# Substitutions in a minibinder against a Croceibacter sorting-domain protein

The target was the secretion system C-terminal sorting domain-containing protein from Croceibacter.

Target sequence: MKKYLLILLVFAAFQISAQTTYTIQWNTSVGDNASLTVELGDTVEWDWNGGFHDVVSDAGSQQSFQSQQTSDSDFVFSVLFDELGTNDYRCTIHPSSMNGTITVVETLSTQDKFRLNLNSYPNPVQDELTITSLLKISKIEVFSMLGKKVLTTQAGSVNMTNIKMGGLQNGLYFVNVTSESGETSVLRVMKK

Starting minibinder: MSEETREMIRSVIREKRLYLEAGQPEEALEYLERKREEFARNGAEAQYNILEEQLLKRVRRQQ

Folding the sequences together gives this model.
């Protein structure tokens, strides 16, 4: 019995250690996904997926960084954030549509890690909503604007899951996500 | 990456910063180099390489 517990703990630790780098899909549709709050020592990767771009810190940024300019769709630019504070940055070719802020803090509470790194797409959604999370998800509950719970899904300790929303009426929904460790956070999702 | 490894990386960053704030950039590089094997043992060699490259660029720009 104790031997199997040790093996289980080793596997759990192995899975936790696989999530170390934040990835930004770097294109003209990046929107709010260009901005993150991270801990000192975290790495952010910008992953090109089409178009001619760069990543360049603004003059007021705490840390100076600048990628090459390229249209190589396999190119990845990485920055390890080793200074506290804010880092405004942009693509110098598409500065209006491709800009953001990386905020670096000393540490984040588990609740803040969950809240700040919980995402869903697409929004608006037609059929299927994808939820991604830094922490393992245990439960997802969808509520109407009037507070009625319209969907519940138990997730099996995953960082990514899908919710079928095609049967719901169009409108605004609140998606309550619970992590395995009990953190909760709410996403606003428009169904179309 | 384990939380212990992330804490090790943060500790190295904080110590390196102390050297830089004291105006000792070459000492910051020497300190970081002494940590290379600890990063490797913890599976963080990629993070070490990025951190070293960034520190080298900073030191060269201040000369």
């Amino acid at each position: 019995m104790k031997k199997y517990l040790l093996i289980l703990l080793v596997f759990a630790a192995f899975q936790i250690s696989a999530q170390t780098t934040y990835t930004i899909q770097w294109n003209t549709s990046v929107g709010d996904n260009a901005s993150l709050t991270v801990e000192l020592g975290d790495t952010v990767e910008w992953d090109w997926n089409g178009g001619f771009h760069d990543v360049v810190s603004d003059a007021g940024s705490q840390q100076s960084f600048q990628s090459q300019q390229t249209s190589d769709s396999d190119f990845v630019f990485s920055v390890l954030f080793d200074e506290l504070g804010t880092n405004d940055y942009r693509c110098t070719i598409h500065p209006s549509s491709m800009n953001g802020t990386i905020t670096v803090v000393e540490t984040l509470s588990t609740q803040d890690k969950f809240r700040l790194n919980l995402n869903s797409y697409p929004n608006p959604v037609q059929d299927e909503l994808t939820i991604t999370s830094l922490l393992k998800i245990s439960k997802i509950e969808v509520f109407s604007m009037l507070g009625k719970k319209v969907l519940t899904t138990q997730a099996g300790s995953v960082n990514m899951t899908n919710i079928k929303m095609g049967g719901l009426q169009n409108g605004l929904y609140f998606v309550n996500v619970t992590s395995e460790s009990g953190e909760t956070s709410v996403l606003r999702v428009m169904k179309k | 990456m384990s939380e212990e490894t992330r804490e090790m990386i943060r500790s190295v960053i904080r110590e390196k910063r102390l050297y830089l704030e004291a105006g000792q950039p070459e000492e910051a590089l020497e300190y970081l180099e002494r940590k290379r094997e600890e990063f490797a043992r913890n599976g963080a060699e990629a993070q070490y390489n990025i951190l070293e490259e960034q520190l080298l660029k900073r030191v060269r720009r201040q000369q």

All structures and changes in binding described here were predicted by computation, and none was measured.

## Round 1: Q54->N

Q54->N, in binder helix 3, was predicted to impair binding. The glutamine had hydrogen-bonded to the backbone of target L80, whereas the shorter asparagine bonded to target D82 and the binder shifted. Binder R10 and R17 gained contacts, but M1 left target T20, and R6 lost its salt bridges to target E39 and D42. Those losses may have outweighed the gains. The starting design remained the baseline.

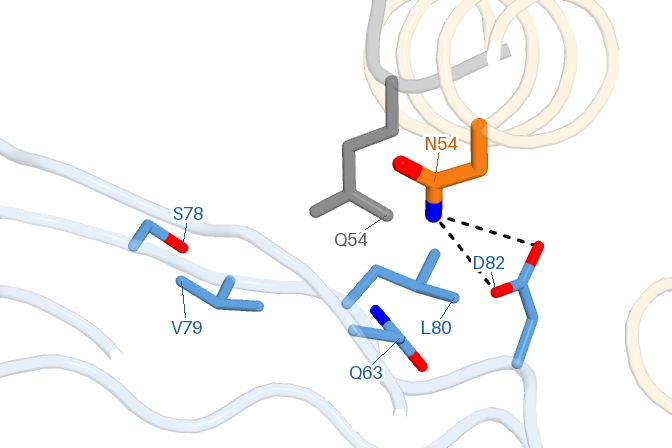
Q54->N near target L80 and D82, with the old side chain gray, the new one orange and target residues blue. These views use one predicted model apiece and draw its polar contacts as dashes; some don't hold up in repeat predictions, and the text doesn't count them.

## Round 2: I13->Y/R58->Y

With I13->Y/R58->Y, predicted affinity fell sharply, and the variant could not be placed reliably on the target. I13, in helix 1, had rested against target L40 and D82, while R58, in helix 3, had formed a salt bridge with target E83. Tyrosine might have crowded the first site and lacked the charge for the second, but the effects could not be separated. Neither was kept.

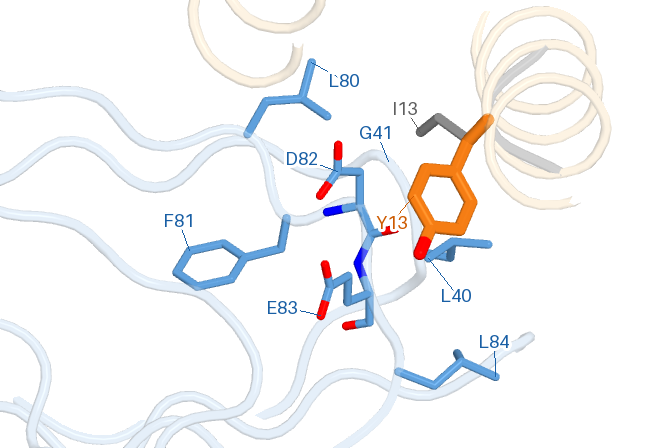
I13->Y, laid onto the baseline pose, near target L40, L80 and D82.

## Round 3: R14->F

R14->F left predicted binding essentially unchanged. This helix 1 arginine had paired with target E106, and phenylalanine found no lasting partner. Meanwhile, binder R10 exchanged packing against target L40 for a hydrogen bond to its backbone, and I50 reached target S78 and V79. The salt bridge was apparently dispensable, or these adjustments made up for it. The baseline retained R14.

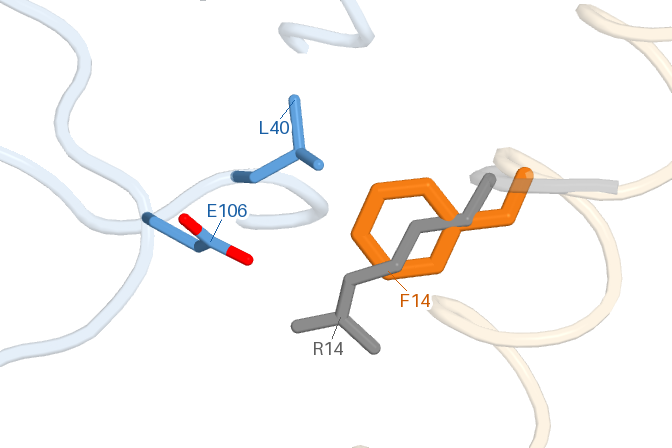
R14->F beside target L40 and E106.

## Round 4: I50->A/R58->K

The modelled interface improved with I50->A/R58->K, both in helix 3. Alanine still touched target L80, suggesting that isoleucine's bulk was unnecessary. Arginine had paired only with target E83, but lysine formed salt bridges with both D82 and E83. A flexible, positively charged side chain plausibly suited this acidic loop, although neither substitution was tested alone. The pair entered the baseline.

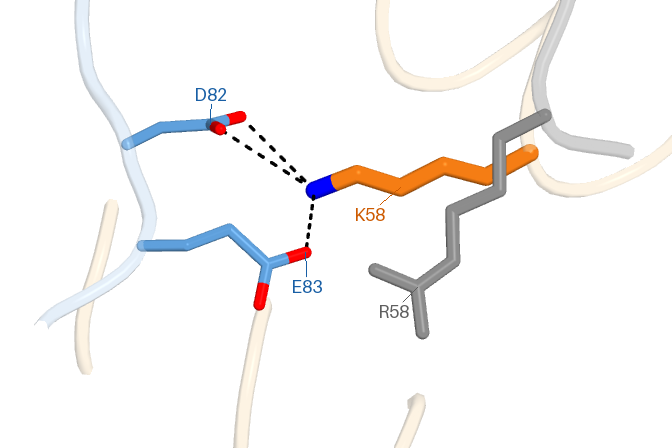
R58->K beside target D82 and E83.

## Round 5: M1->K/Q54->I

M1->K/Q54->I gave a poorer predicted binder. At the binder's N-terminus, M1 had lain against target T20 and made a backbone hydrogen bond with target A18; lysine held neither contact. In this baseline, Q54 had bonded to the target's L80 backbone and D82. Isoleucine, with no polar side-chain atoms, merely leaned on D82, and binder L51 lost touch with that residue. Either change could have been costly, and both were discarded.

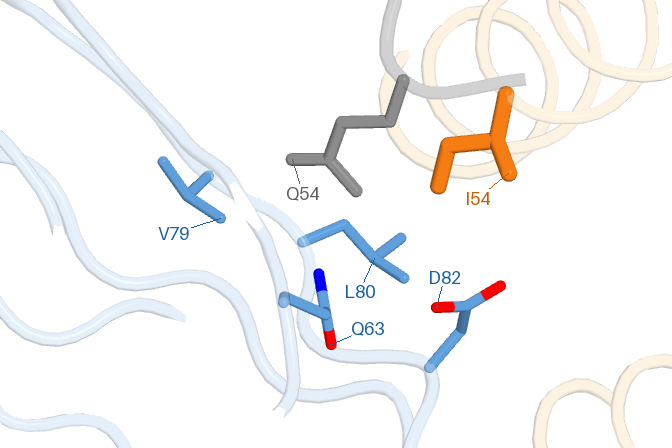
Q54->I near target V79, L80 and D82.

## Round 6: R6->L/I9->H/R10->K/R61->V

R6->L/I9->H/R10->K/R61->V was computed to be strongly unfavorable, leaving no dependable model of the complex. In helix 1, R6 had paired with target E39 and D42, and R10 had paired with E39 while lying against target L40. I9 and the helix 3 residue R61 had only grazed target G41 and S64, respectively. Removing a charge at position 6 and shortening the side chain at position 10 were plausible causes, though unproven. The baseline stood.

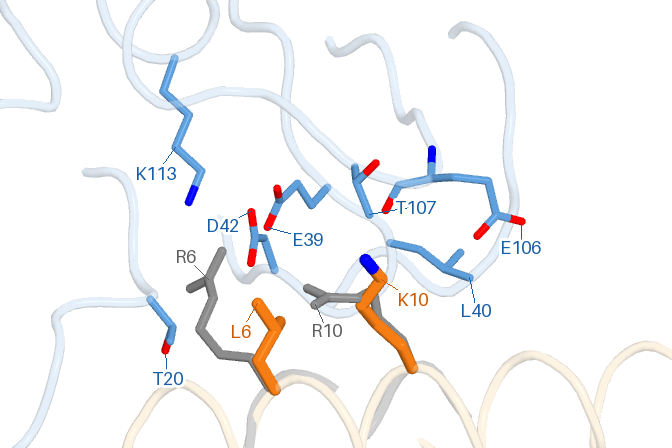
R6->L and R10->K, superimposed on the baseline pose, near target E39, L40 and D42.

## Round 7: E37->A

Predicted affinity held steady with E37->A. Neither glutamate nor alanine at this helix 2 position made sustained contact with the target, which probably explained why losing the charge mattered so little. The substitution was not adopted.

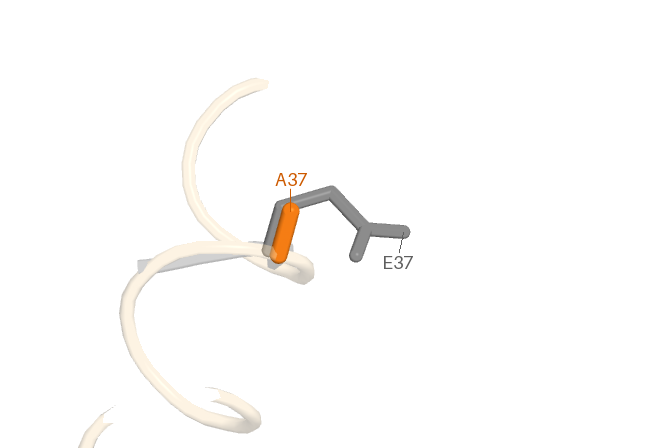
E37->A, with no target residue close enough to be drawn.

## Round 8: Q47->R

The modelled interface deteriorated with Q47->R, in helix 3. Glutamine had rested on target L80. Arginine preserved that contact and added hydrogen bonds to target T20, G41 and T43, so the contacts did not explain the result. One possibility was that these bonds failed to repay the cost of drawing a charged group out of water. Q47 stayed.

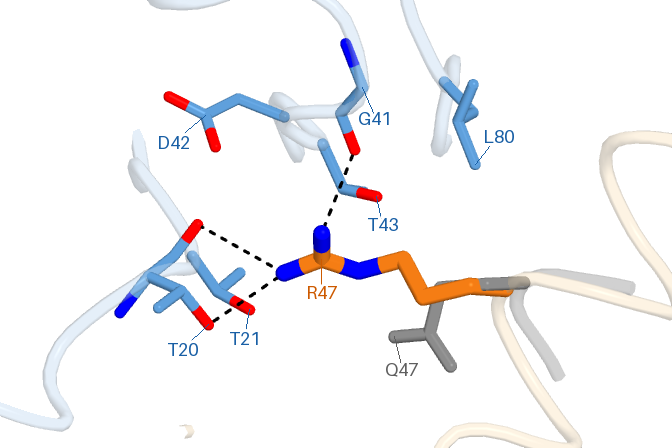
Q47->R among target T20, G41, T43 and L80.

## Round 9: M1->L/R10->F/Q47->T/Q54->F

M1->L/R10->F/Q47->T/Q54->F was predicted to impair binding severely, and no trustworthy pose emerged. The phenylalanines could reproduce neither R10's salt bridge to target E39 nor Q54's hydrogen bonds to target L80 and D82. The other substitutions altered residues that had touched target A18 and T20 (M1) and L80 (Q47). Lost polar contacts offered a likely explanation, but no single substitution could be blamed. None was retained.

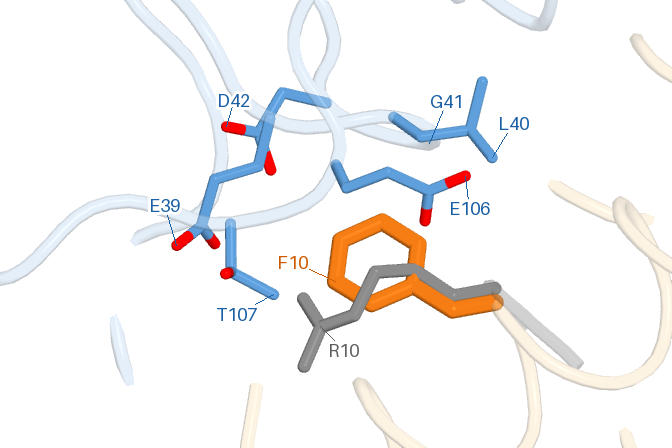
R10->F, placed on the baseline pose, near target E39, L40 and E106.

## Round 10: A50->P/K58->E

A50->P/K58->E produced a far poorer predicted binder whose position on the target was unresolved. A50 had touched target L80 from within helix 3, where proline would be expected to disrupt backbone hydrogen bonding. Glutamate put a negative charge where K58 had paired with target D82 and E83. Helix distortion, repulsion or both could have been responsible, and the baseline was unchanged.

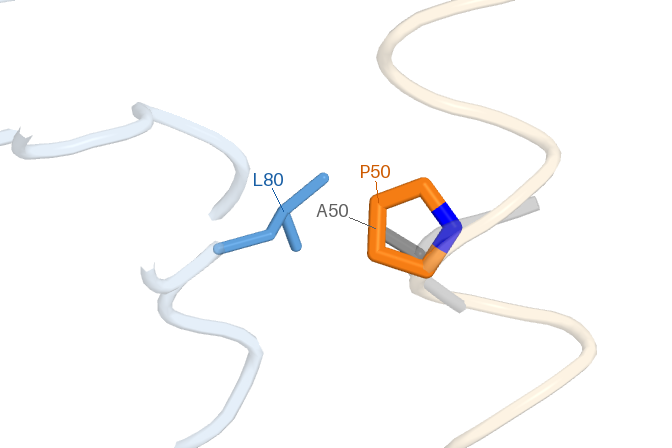
A50->P next to target L80.

## Round 11: R14->M/K58->D

Predicted affinity fell steeply with R14->M/K58->D, and the complex could not be modelled with confidence. Methionine could not maintain R14's salt bridge to target E106, but losing that bridge had been tolerated in round 3. Suspicion therefore fell more on aspartate, which replaced K58's attraction to target D82 and E83 with likely repulsion. Both substitutions were dropped.

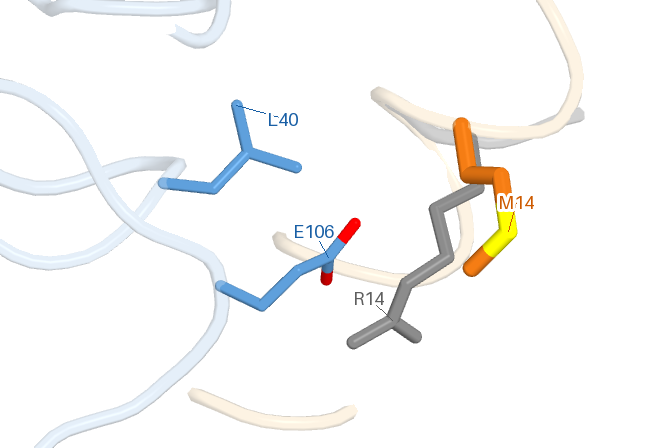
R14->M, overlaid on the baseline pose, near target L40 and E106.

## Round 12: Q54->N

Q54->N, now made alongside A50 and K58, was predicted to improve binding. Asparagine preserved glutamine's hydrogen bonds to the target's L80 backbone and D82, and also nestled against D82. Binder R10 traded packing on target L40 for bonds to the L40 and E106 backbones, and K57 bonded to the backbone of target S64, although M1 lost its bond to target A18.

The same substitution had been unfavorable in round 1, where the L80 bond was lost. The intervening changes in helix 3 may have let the shorter amide reach both partners. N54 joined the baseline.

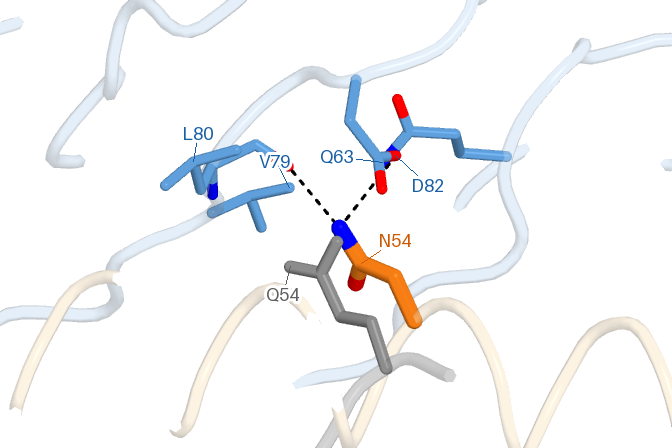
Q54->N beside target Q63, L80 and D82.

## Round 13: R10->Q/I13->L/N54->V/K58->S

The modelled interface deteriorated badly with R10->Q/I13->L/N54->V/K58->S, to the point that the pose was uncertain. Glutamine shortened and neutralized the side chain that had reached the target's L40 and E106 backbones, and leucine reshaped the contact with target L40 and D82. Valine could not supply N54's hydrogen bonds, nor serine K58's salt bridge to target E83. Both contacting helices were probably compromised, and the variant was set aside.

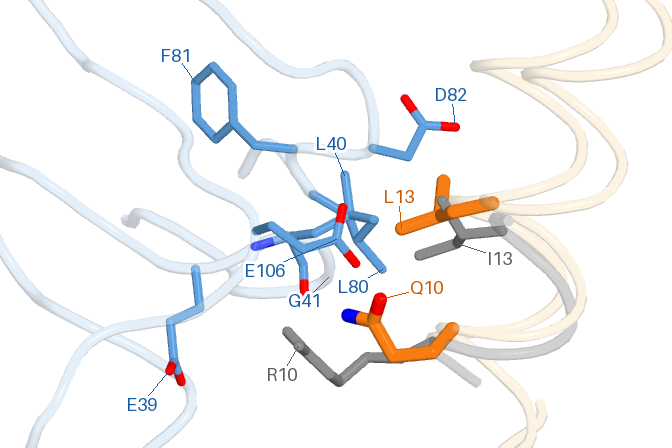
R10->Q and I13->L, laid onto the baseline pose, near target L40, D82 and E106.

## Round 14: L51->W/N54->L

L51->W/N54->L was computed to be highly unfavorable and yielded no credible binding arrangement. These residues sat about a turn apart in helix 3, both against target L80 and D82. Tryptophan may have been too large for the space L51 had filled, while leucine could not make N54's side-chain hydrogen bonds. Neither was carried forward.

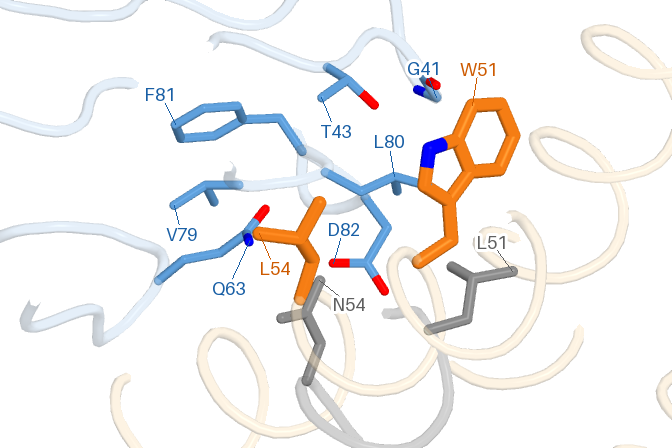
L51->W and N54->L, superimposed on the baseline pose, near target L80 and D82.

## Round 15: R10->L/I13->T/R17->Q/R61->W

R10->L/I13->T/R17->Q/R61->W made a much poorer predicted binder, with no reliable placement. In helix 1, R10 had bonded to the target's L40 and E106 backbones, R17 had paired with E106, and I13 had lain against target L40 and D82. The replacements removed positive charge and hydrophobic surface from this face, which could have accounted for the loss. Tryptophan's effect where R61 had touched target S64 was unknown. The baseline was kept.

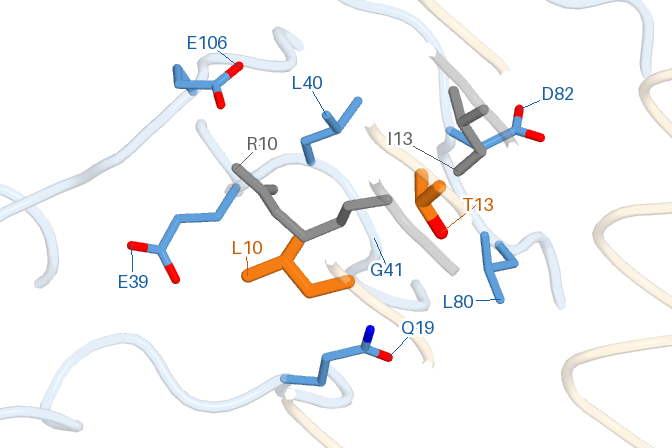
R10->L and I13->T near target L40, D82 and E106.

## Round 16: E26->Q/L51->I/V59->I/Q62->A

Predicted affinity rose with E26->Q/L51->I/V59->I/Q62->A. Only position 51 touched the target consistently: leucine had contacted L80 and D82, whereas isoleucine contacted L80 alone. Elsewhere, binder M1 regained its backbone bond to target A18, and R10 added a salt bridge to target E106. Removing a negative charge from helix 2 might have helped against this acidic surface, or the helix 3 changes might have adjusted the fit, but the source of the gain was not isolated. All four entered the baseline.

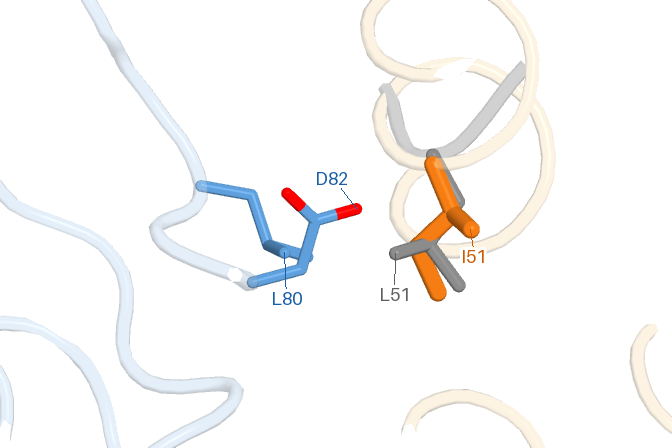
L51->I beside target L80 and D82.

## Round 17: E3->L/R10->A/I13->A/K58->I

E3->L/R10->A/I13->A/K58->I was predicted to impair binding greatly, and the binder had no well-defined pose. E3, early in helix 1, had only brushed target A18. The alanines cut away side chains that had engaged target L40 and E106 (R10) and L40 and D82 (I13), while isoleucine removed the charge that had paired with target E83. These combined losses seemed the likelier cause, and none of the substitutions was kept.

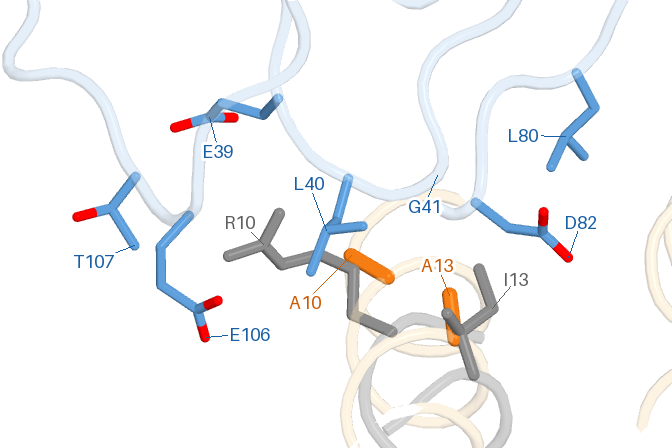
R10->A and I13->A near target L40, D82 and E106.

## Round 18: R10->E/K57->E

With R10->E/K57->E, the modelled interface deteriorated markedly. R10 had bonded to the target's L40 and E106 backbones and paired with E106's side chain; glutamate made only glancing contact with target S17. In helix 3, E57 still touched target S64 but lacked lysine's bond to its backbone. M1 also lost its bond to target A18. Glutamate probably suited neither site, since it cannot donate these hydrogen bonds and is repelled by acidic residues. The baseline did not change.

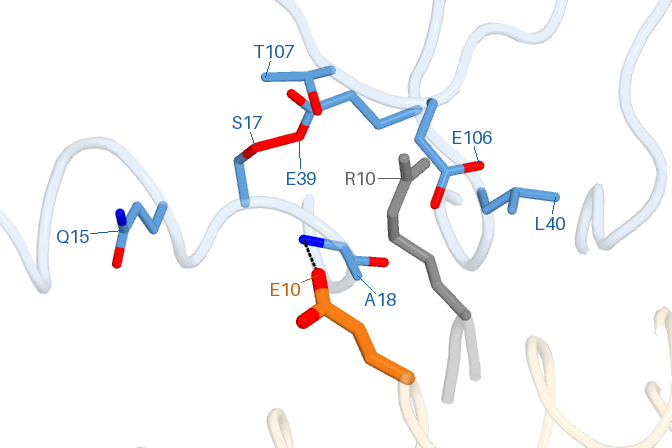
R10->E near target S17, E39, L40 and E106.

## The final design and what the target wants

The best design came from round 16 and was a far better predicted binder than the start, with a confidently modelled interface. It carried E26->Q/I50->A/L51->I/Q54->N/R58->K/V59->I/Q62->A.

Final sequence: MSEETREMIRSVIREKRLYLEAGQPQEALEYLERKREEFARNGAEAQYNAIEENLLKKIRRAQ

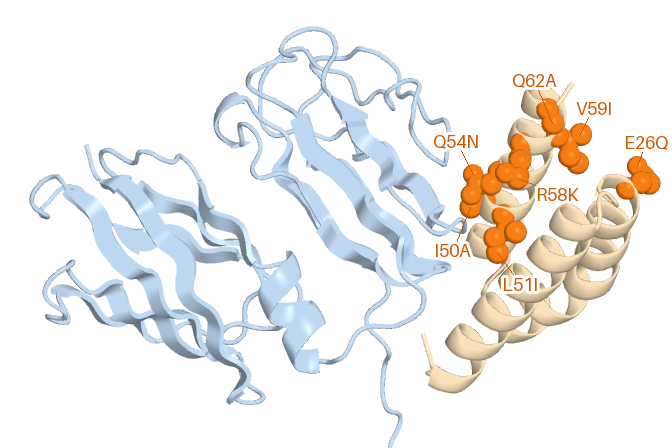
The final complex, with the target pale blue, the binder pale orange and side chains that differ from the start shown as orange spheres.

The predictions favored positive side chains facing the target's acidic loops and strand. In binder helix 1, R6 paired with target E39 and D42 despite lying near target K113, R10 engaged L40 and E106, and K16 paired with D82. I13 supplied a branched hydrophobic contact with target L40 and D82, and M1 rested by A18 and T20. Every variant that replaced R10 or I13 fared far worse, though always with other substitutions present. R14 appeared more replaceable.

In helix 3, the predictions favored small or medium uncharged side chains around target L80, as in Q47, A50 and I51. Position 54 did best with an amide that bonded to both the L80 backbone and D82, with asparagine preferred only once A50 and K58 were present. Lysines suited position 57, near the target's S64 backbone, and position 58, facing E83.

The predictions argued against arginine at 47 and, less directly because these changes came in combinations, against acidic residues at 10, 57 or 58, hydrophobic residues at 54, large aromatics at 13 or 51, and proline within helix 3.